Researcher: The target is a peptidyl-prolyl cis-trans isomerase, with this sequence: MQISKNSAVEFHYTLSEAGEQIESSVNDAPLSYIHGSEGMLPGLEKSLEGKAAGDKFSVTLEPSESYGERVDDLIQRIPLKHLQGDVKVWKPGMTAMVQSNQGRHQVTIVKVGRFNADCDLNHPFAGKTLTFDVEVVSVREATSEEVSHGHVHAEGGCGHSH

The starting minibinder is: QELSFEEFVEKYAKQFYYYFLFRANREGIELTKEQRRELLEALRSVARDIAEVYKNYSRKELEKYLFIFFHLLFEEYLEKLKNQ

A model of the two together, with the target as the first chain:
Amino acid sequence: MQISKNSAVEFHYTLSEAGEQIESSVNDAPLSYIHGSEGMLPGLEKSLEGKAAGDKFSVTLEPSESYGERVDDLIQRIPLKHLQGDVKVWKPGMTAMVQSNQGRHQVTIVKVGRFNADCDLNHPFAGKTLTFDVEVVSVREATSEEVSHGHVHAEGGCGHSH
Amino acid sequence: QELSFEEFVEKYAKQFYYYFLFRANREGIELTKEQRRELLEALRSVARDIAEVYKNYSRKELEKYLFIFFHLLFEEYLEKLKNQ
């Protein structure tokens, strides 16, 4: 069965940047979605159209199609005492949590000074061109309930599993 | 070329909407159509509020604040879903 509108699809991916693997689903549960329901990254969903179970392929997505562009000047100087994490000494490249009036957010340490650190607020994958190596695990026609709800239901029907 | 106000709102709301859905799916959380509709409307509302508050700022500055607020919204919403 080829993937088309209202297919229930399961797939695995391996994400890489410049040839280096960043993350993969292959040792975890596959991702699932209903094709044509606006529930999956558009660039990835487009690449899955017409594929079948067992197919393997690669698609490269620009930042705007994945984790977004890096935002310039998103470097903030934060007092070391306000950085939260399970460390005693902050070093460049470490991640920390910062509580602010606008909520909690994750930062990456860029430079460590005497009393402050320069911190990058961008997501670690922001601005990266990412390659998805995809393996289609299964393709089936979605049930009318799955189409209506817009998500895949576990085996045994929706009333039993949720 | 500069995006119109409505194009700006729609672009960033949708970009973050798909980003959120992919991240949530990876953690085993699939939103229903209704939850996805609510999320997208919330993202549009945030984008409008930010653009209005900062309407005298450049588009690049607006992008910066939008990026910050969307990531804050993401962390709060994801934690809420995990606790259901």

Modeller: All the structures and changes in binding discussed here come from computation, not from measurement.

Researcher: What does Glu30Leu + Leu31Pro do to the binder?

Modeller: Computed binding goes up, and this design becomes the template. In the loop after the binder's first helix, Glu30 hydrogen-bonds to target Ser32 and rests against target His151. Leu30 instead bonds to His151 through its backbone. Position 31 only grazes the target with either residue. Proline may stiffen the loop, but the two edits cannot be credited separately.

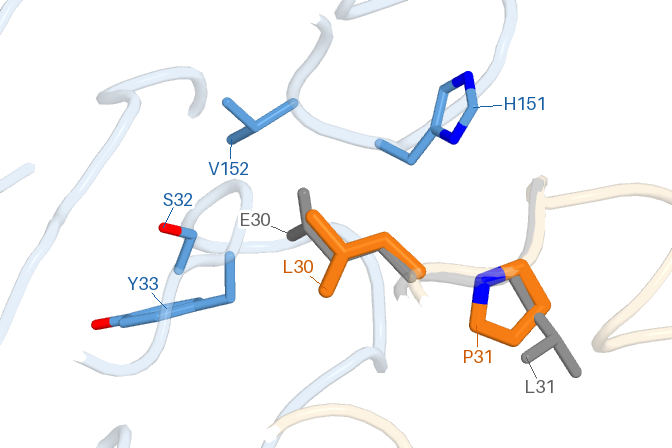
Glu30Leu + Leu31Pro near target Ser32 and His151, with old side chains in gray, new ones in orange and target residues in blue. Dashes in these pictures mark polar contacts in a single prediction; only those that persist from model to model count as bonds in the text.

Researcher: And Arg36Ile + Glu75Lys?

Modeller: That pair takes computed binding down. Arg36, in the binder's second helix, hydrogen-bonds to the backbone of target Ser37 and Gly150 and lies against Gly39. Isoleucine is short and nonpolar, and finds no lasting contact. In the third helix, Glu75 leans on target Arg104, whereas lysine only brushes target His105. Lost hydrogen bonds or charge repulsion from Arg104 could be responsible.

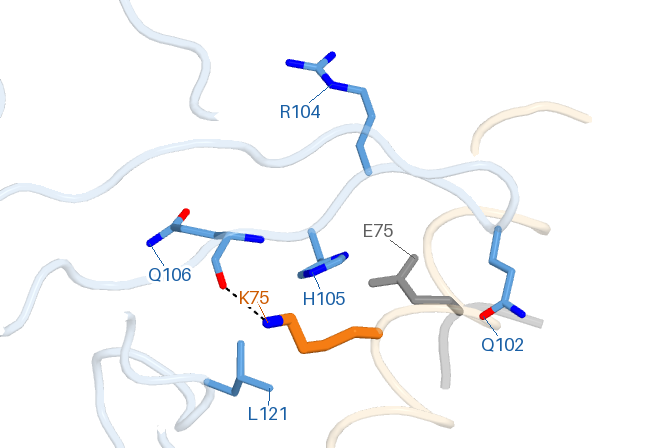
Glu75Lys with target Arg104, His105 and Gln106.

Researcher: How does Glu63Lys + Phe67Arg fare?

Modeller: Computed binding is about level, so the template stays. Both positions are in the binder's third helix. Lys63 loses the glutamate's contact with target Val71. Phe67 spreads across target Val71, Leu74, Leu121, Asn122 and His123, while arginine reaches only Val71 and Leu74. Extra packing elsewhere, including binder Phe22 against target Tyr67 and Phe125, may compensate.

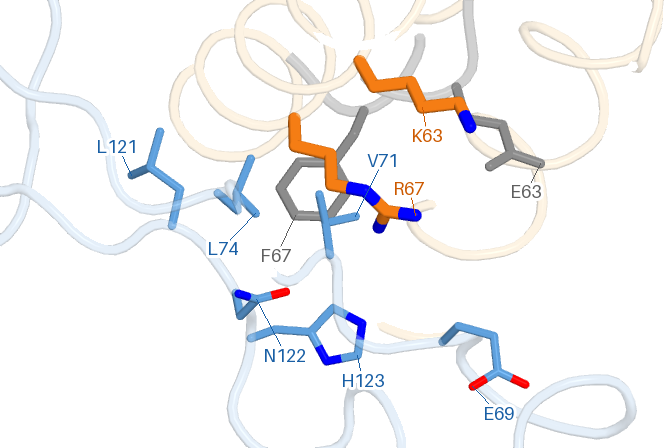
Glu63Lys + Phe67Arg with target Val71, Leu74 and Leu121.

Researcher: What about Leu30Lys?

Modeller: Computed binding goes up sharply, making this the new template. Lysine keeps the same backbone hydrogen bond to target His151, so the local contacts do not explain the gain. Farther away, binder Phe8 picks up target Val71, and binder Tyr18 and Phe22 meet target Tyr67, though some other packing disappears. The binder may be seated a little differently.

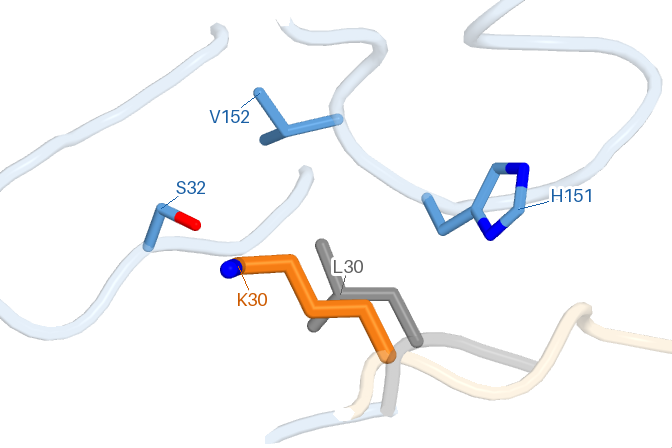
Leu30Lys with target Ser32, His151 and Val152.

Researcher: What happens with Tyr17Leu + Lys64Arg + Phe67Asn?

Modeller: Down goes computed binding, and the edits are dropped. In the first helix, Tyr17 has only a faint contact with target Glu38, which leucine loses. Lys64, in the third helix, bonds to the backbone of target Ile75 and lies against Leu121, while arginine bonds to the backbone of target Asp73 instead. Asn67 retains target Val71 and Leu74 but lets go of Leu121 and Asn122. Binder Ile68 also leaves target Leu121, so the combined loss of cover on that hydrophobic residue may matter.

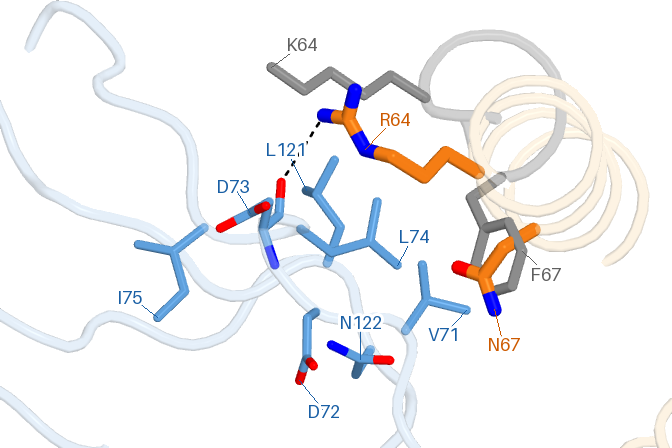
Lys64Arg + Phe67Asn with target Asp73, Leu74, Ile75 and Leu121.

Researcher: And Lys33Gly + Phe67Leu?

Modeller: Computed binding goes down steeply. Lys33, at the start of the binder's second helix, shares a backbone hydrogen bond with target His149. Glycine loses it and merely skims target His151, perhaps because its flexibility loosens the helix. Leu67 keeps only target Val71 and Leu74. The binder also shifts, pulling its Phe8 and Tyr12 off target Val71. Arginine at 67 has the same reduced contacts without such a fall, which casts suspicion on the glycine but does not isolate it.

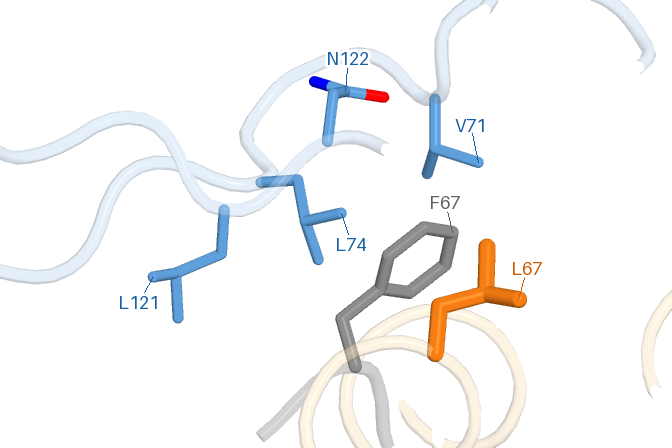
Phe67Leu with target Val71, Leu74, Leu121 and Asn122.

Researcher: What does Tyr18Lys do?

Modeller: It sends computed binding far down. Tyr18, in the binder's first helix, nestles against target Met40, Leu41, Pro42 and Tyr67. With lysine, the binder cannot be placed on the target with any confidence. A broad ring suits that largely nonpolar surface, and a thin, charged side chain is probably a poor substitute.

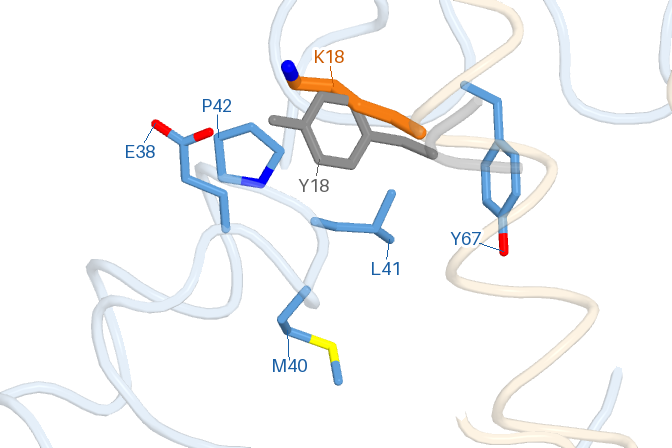
Tyr18Lys with target Met40, Leu41, Pro42 and Tyr67.

Researcher: How about Leu21His?

Modeller: Computed binding goes down here. Leu21, a turn farther along that helix, rests on target Gly39. Histidine keeps the contact and adds a hydrogen bond to the glycine's backbone. That bond may not repay the cost of taking a polar ring out of water. Binder Arg23 also loses its salt bridge with target Glu23, and the template keeps leucine.

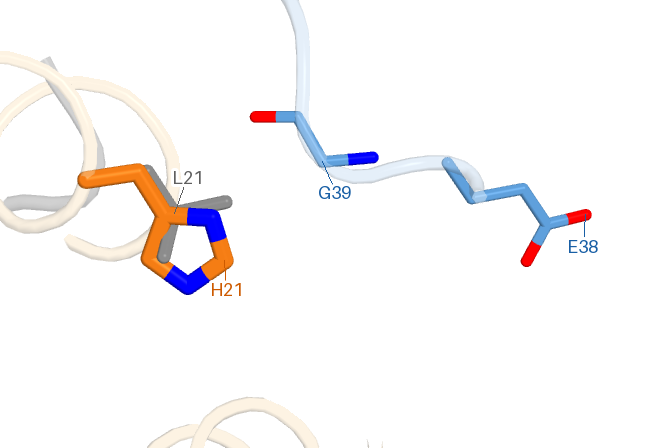
Leu21His with target Glu38 and Gly39.

Researcher: What comes of His71Asn?

Modeller: There is no real change in computed binding, and histidine stays. In the binder's third helix, both residues lie against target His105 and hydrogen-bond to the backbone of target Leu121. Asparagine's amide can evidently stand in for the ring's hydrogen-bonding nitrogen.

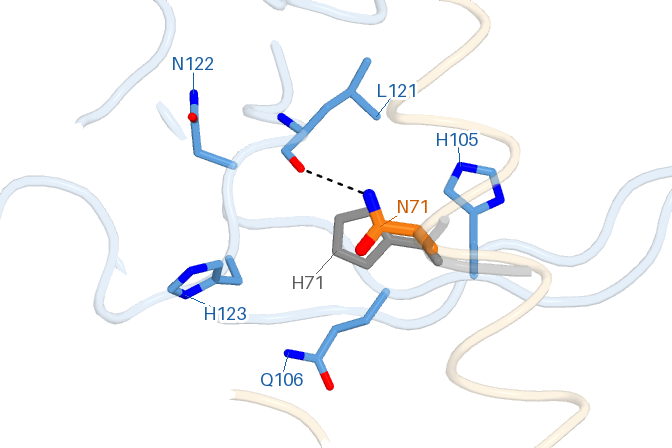
His71Asn with target His105, Leu121 and His123.

Researcher: And Gln15Tyr + Lys30Leu + Leu72Ile?

Modeller: Together they bring computed binding up, and all three enter the template. In the first helix, Gln15 hydrogen-bonds to target His123 and the backbone of target Tyr67 and Glu69. Tyrosine gives up those bonds but still lies against target Tyr67 and Gly68, while binder Tyr12 gains a bond to the Glu69 backbone. Leu30 keeps the backbone bond to target His151 and adds packing on Ser32. In the third helix, Ile72 holds target Gln102, Gly103 and His105 but releases Arg104. Since Lys30Leu reverses an earlier large gain, the other edits may be carrying it, though none is isolated.

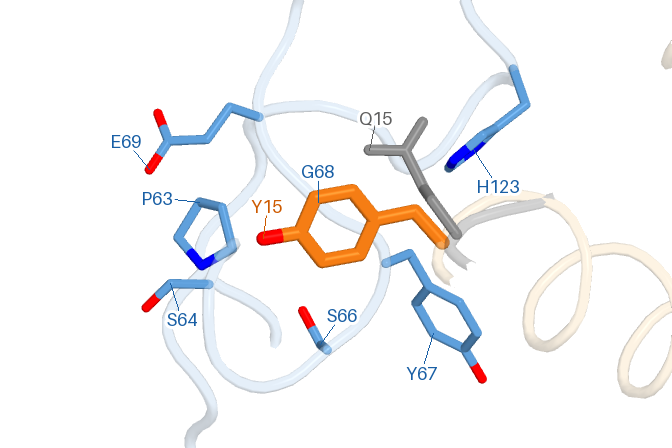
Gln15Tyr with target Tyr67, Gly68, Glu69 and His123.

Researcher: What about Glu63Ile + Phe67Ile + His71Gly?

Modeller: Computed binding holds roughly steady, and the template is unchanged. Position 63 moves from target Leu74 to Val71. Ile67 retains target Val71, Leu74 and Leu121, a hydrophobic patch that suits it, but loses Asn122. Gly71 forfeits the bond to target Leu121 and most of the contact with His105. New contacts from binder Tyr15 to target Ser64 and Ser66 may offset these losses.

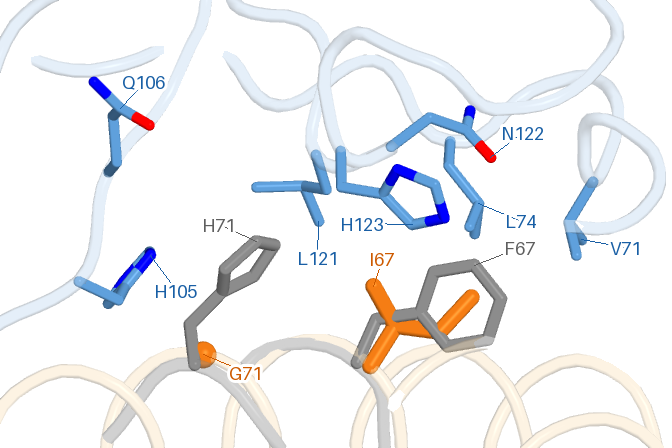
Phe67Ile + His71Gly with target Val71, Leu74, His105 and Leu121.

Researcher: How does Tyr15Trp turn out?

Modeller: Computed binding goes a long way down. Tryptophan touches the same target residues, Tyr67 and Gly68, but binder Phe8 and Tyr12 come away from target Val71, and Tyr12 loses its bond to target Glu69. The larger ring plausibly pries the beginning of the first helix off that target loop.

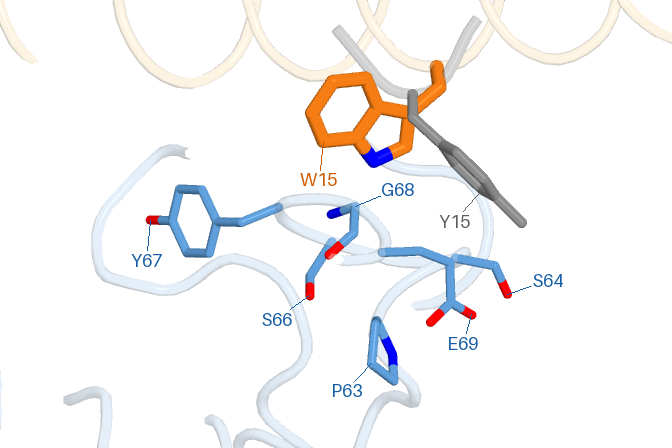
Tyr15Trp with target Tyr67, Gly68 and Glu69.

Researcher: And Lys60His?

Modeller: Computed binding hardly moves, so lysine remains. Early in the binder's third helix, Lys60 lies against target Leu74 and bonds to the backbone of target Asp72. Histidine keeps the packing and bonds to the neighbouring Asp73 backbone instead, apparently an even trade.

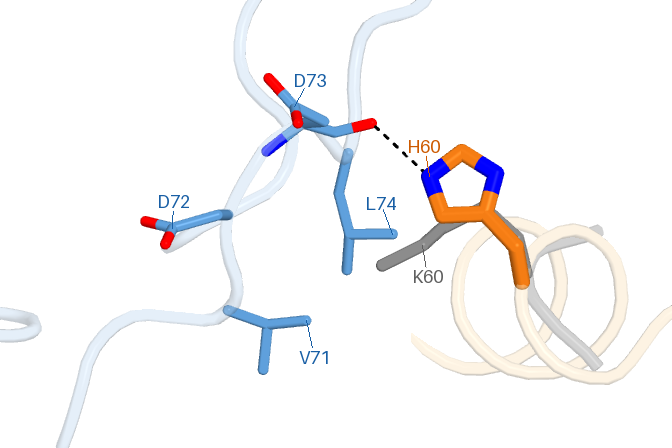
Lys60His with target Asp72, Asp73 and Leu74.

Researcher: What does Tyr19Pro + Phe22Lys + Glu63Lys give?

Modeller: Computed binding goes down drastically, with no reliable placement of the binder. In the template's first helix, Tyr19 sits against target Tyr67, His123, Pro124 and Phe125, and Phe22 against target Tyr13, Glu23, Leu31, Tyr67 and Phe125. Glu63 touches target Leu74. Proline could break the helix, and Lys22 would put a charge among aromatic rings. Both are likelier causes than Lys63, which also appears in an earlier design with level computed binding.

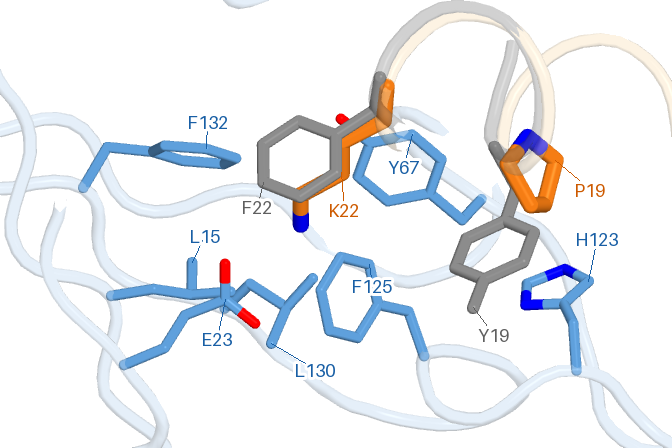
Tyr19Pro + Phe22Lys laid onto the template's pose, with target Tyr67, His123, Phe125 and Phe132.

Researcher: And Tyr19Leu + Phe22Val + Glu63Gln?

Modeller: These leave computed binding about where it is, and are not kept. Leu19 still meets target Tyr67 and His123, Val22 trades the phenylalanine's contacts for target Leu41, and Gln63 just grazes target Val71 and Leu74. Binder Tyr15 gains a hydrogen bond to target Glu69. Positions 19 and 22 seem to need nonpolar character and an intact helix more than aromatic rings.

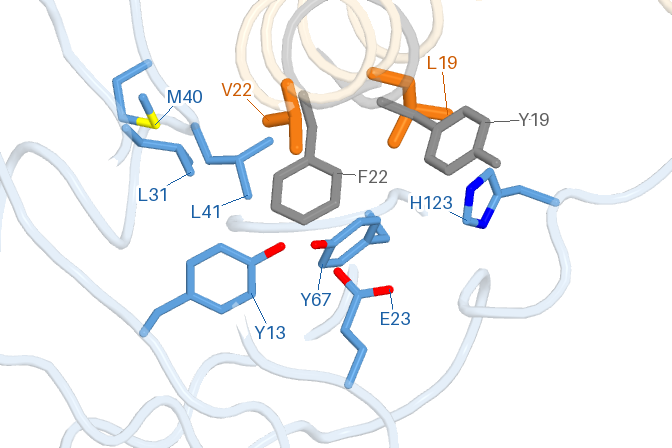
Tyr19Leu + Phe22Val with target Leu41, Tyr67 and His123.

Researcher: What about Glu75Ala?

Modeller: Computed binding is essentially unchanged, and glutamate stays. In this template, Glu75 rests on target Met97, whereas alanine scarcely reaches target Arg104. The side chain appears dispensable, which points toward Arg36Ile in the earlier pair, although Lys75 could carry its own penalty.

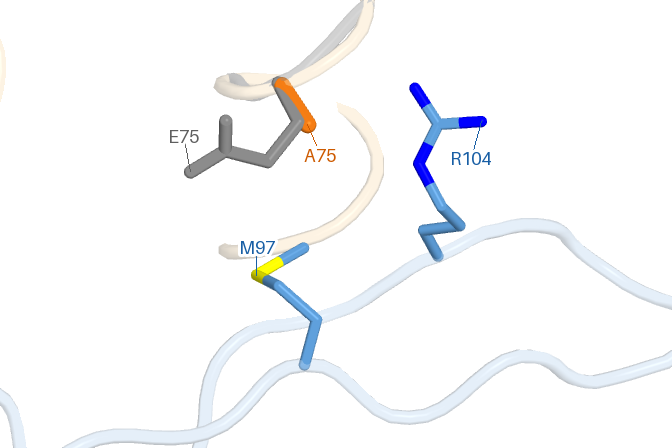
Glu75Ala with target Met97 and Arg104.

Researcher: Which design is best overall?

Modeller: The one carrying Gln15Tyr + Glu30Leu + Leu31Pro + Leu72Ile relative to the start. Its computed binding is far up, and its interface is predicted with confidence. Its sequence is: QELSFEEFVEKYAKYFYYYFLFRANREGILPTKEQRRELLEALRSVARDIAEVYKNYSRKELEKYLFIFFHILFEEYLEKLKNQ

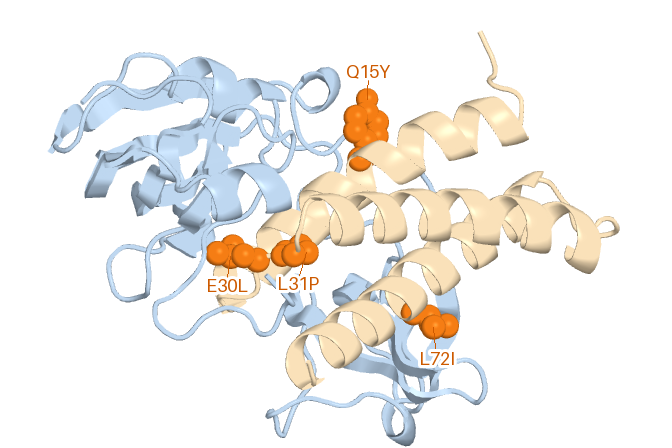
The final complex, with the target in pale blue, the binder in pale orange and side chains that differ from the start as orange spheres.

Researcher: What does this target want from a binder?

Modeller: The predictions favor a nonpolar face on the binder's first helix. That means tyrosine at 18 against target Met40, Leu41, Pro42 and Tyr67, leucine at 21 over target Gly39, and aromatic or aliphatic residues at 19 and 22. At 15, tyrosine fits beside target Gly68, but tryptophan seems too bulky.

Around the second helix, the favored designs keep backbone bonds from binder positions 30 and 33 to target His151 and His149, along with Arg36 reaching the target's backbone. Leucine and lysine both serve at 30. On the third helix, they cover target Val71, Leu74 and Leu121 with Lys64, Phe67 and Ile68, though 67 accepts isoleucine or arginine in some combinations. Binder positions 60, 63, 71 and 75 look tolerant.

The predictions argue against lysine at 18, histidine at 21 and tryptophan at 15. On the less certain evidence of combined edits, they also favor avoiding proline at 19, lysine at 22, glycine at 33 and the loss of Arg36.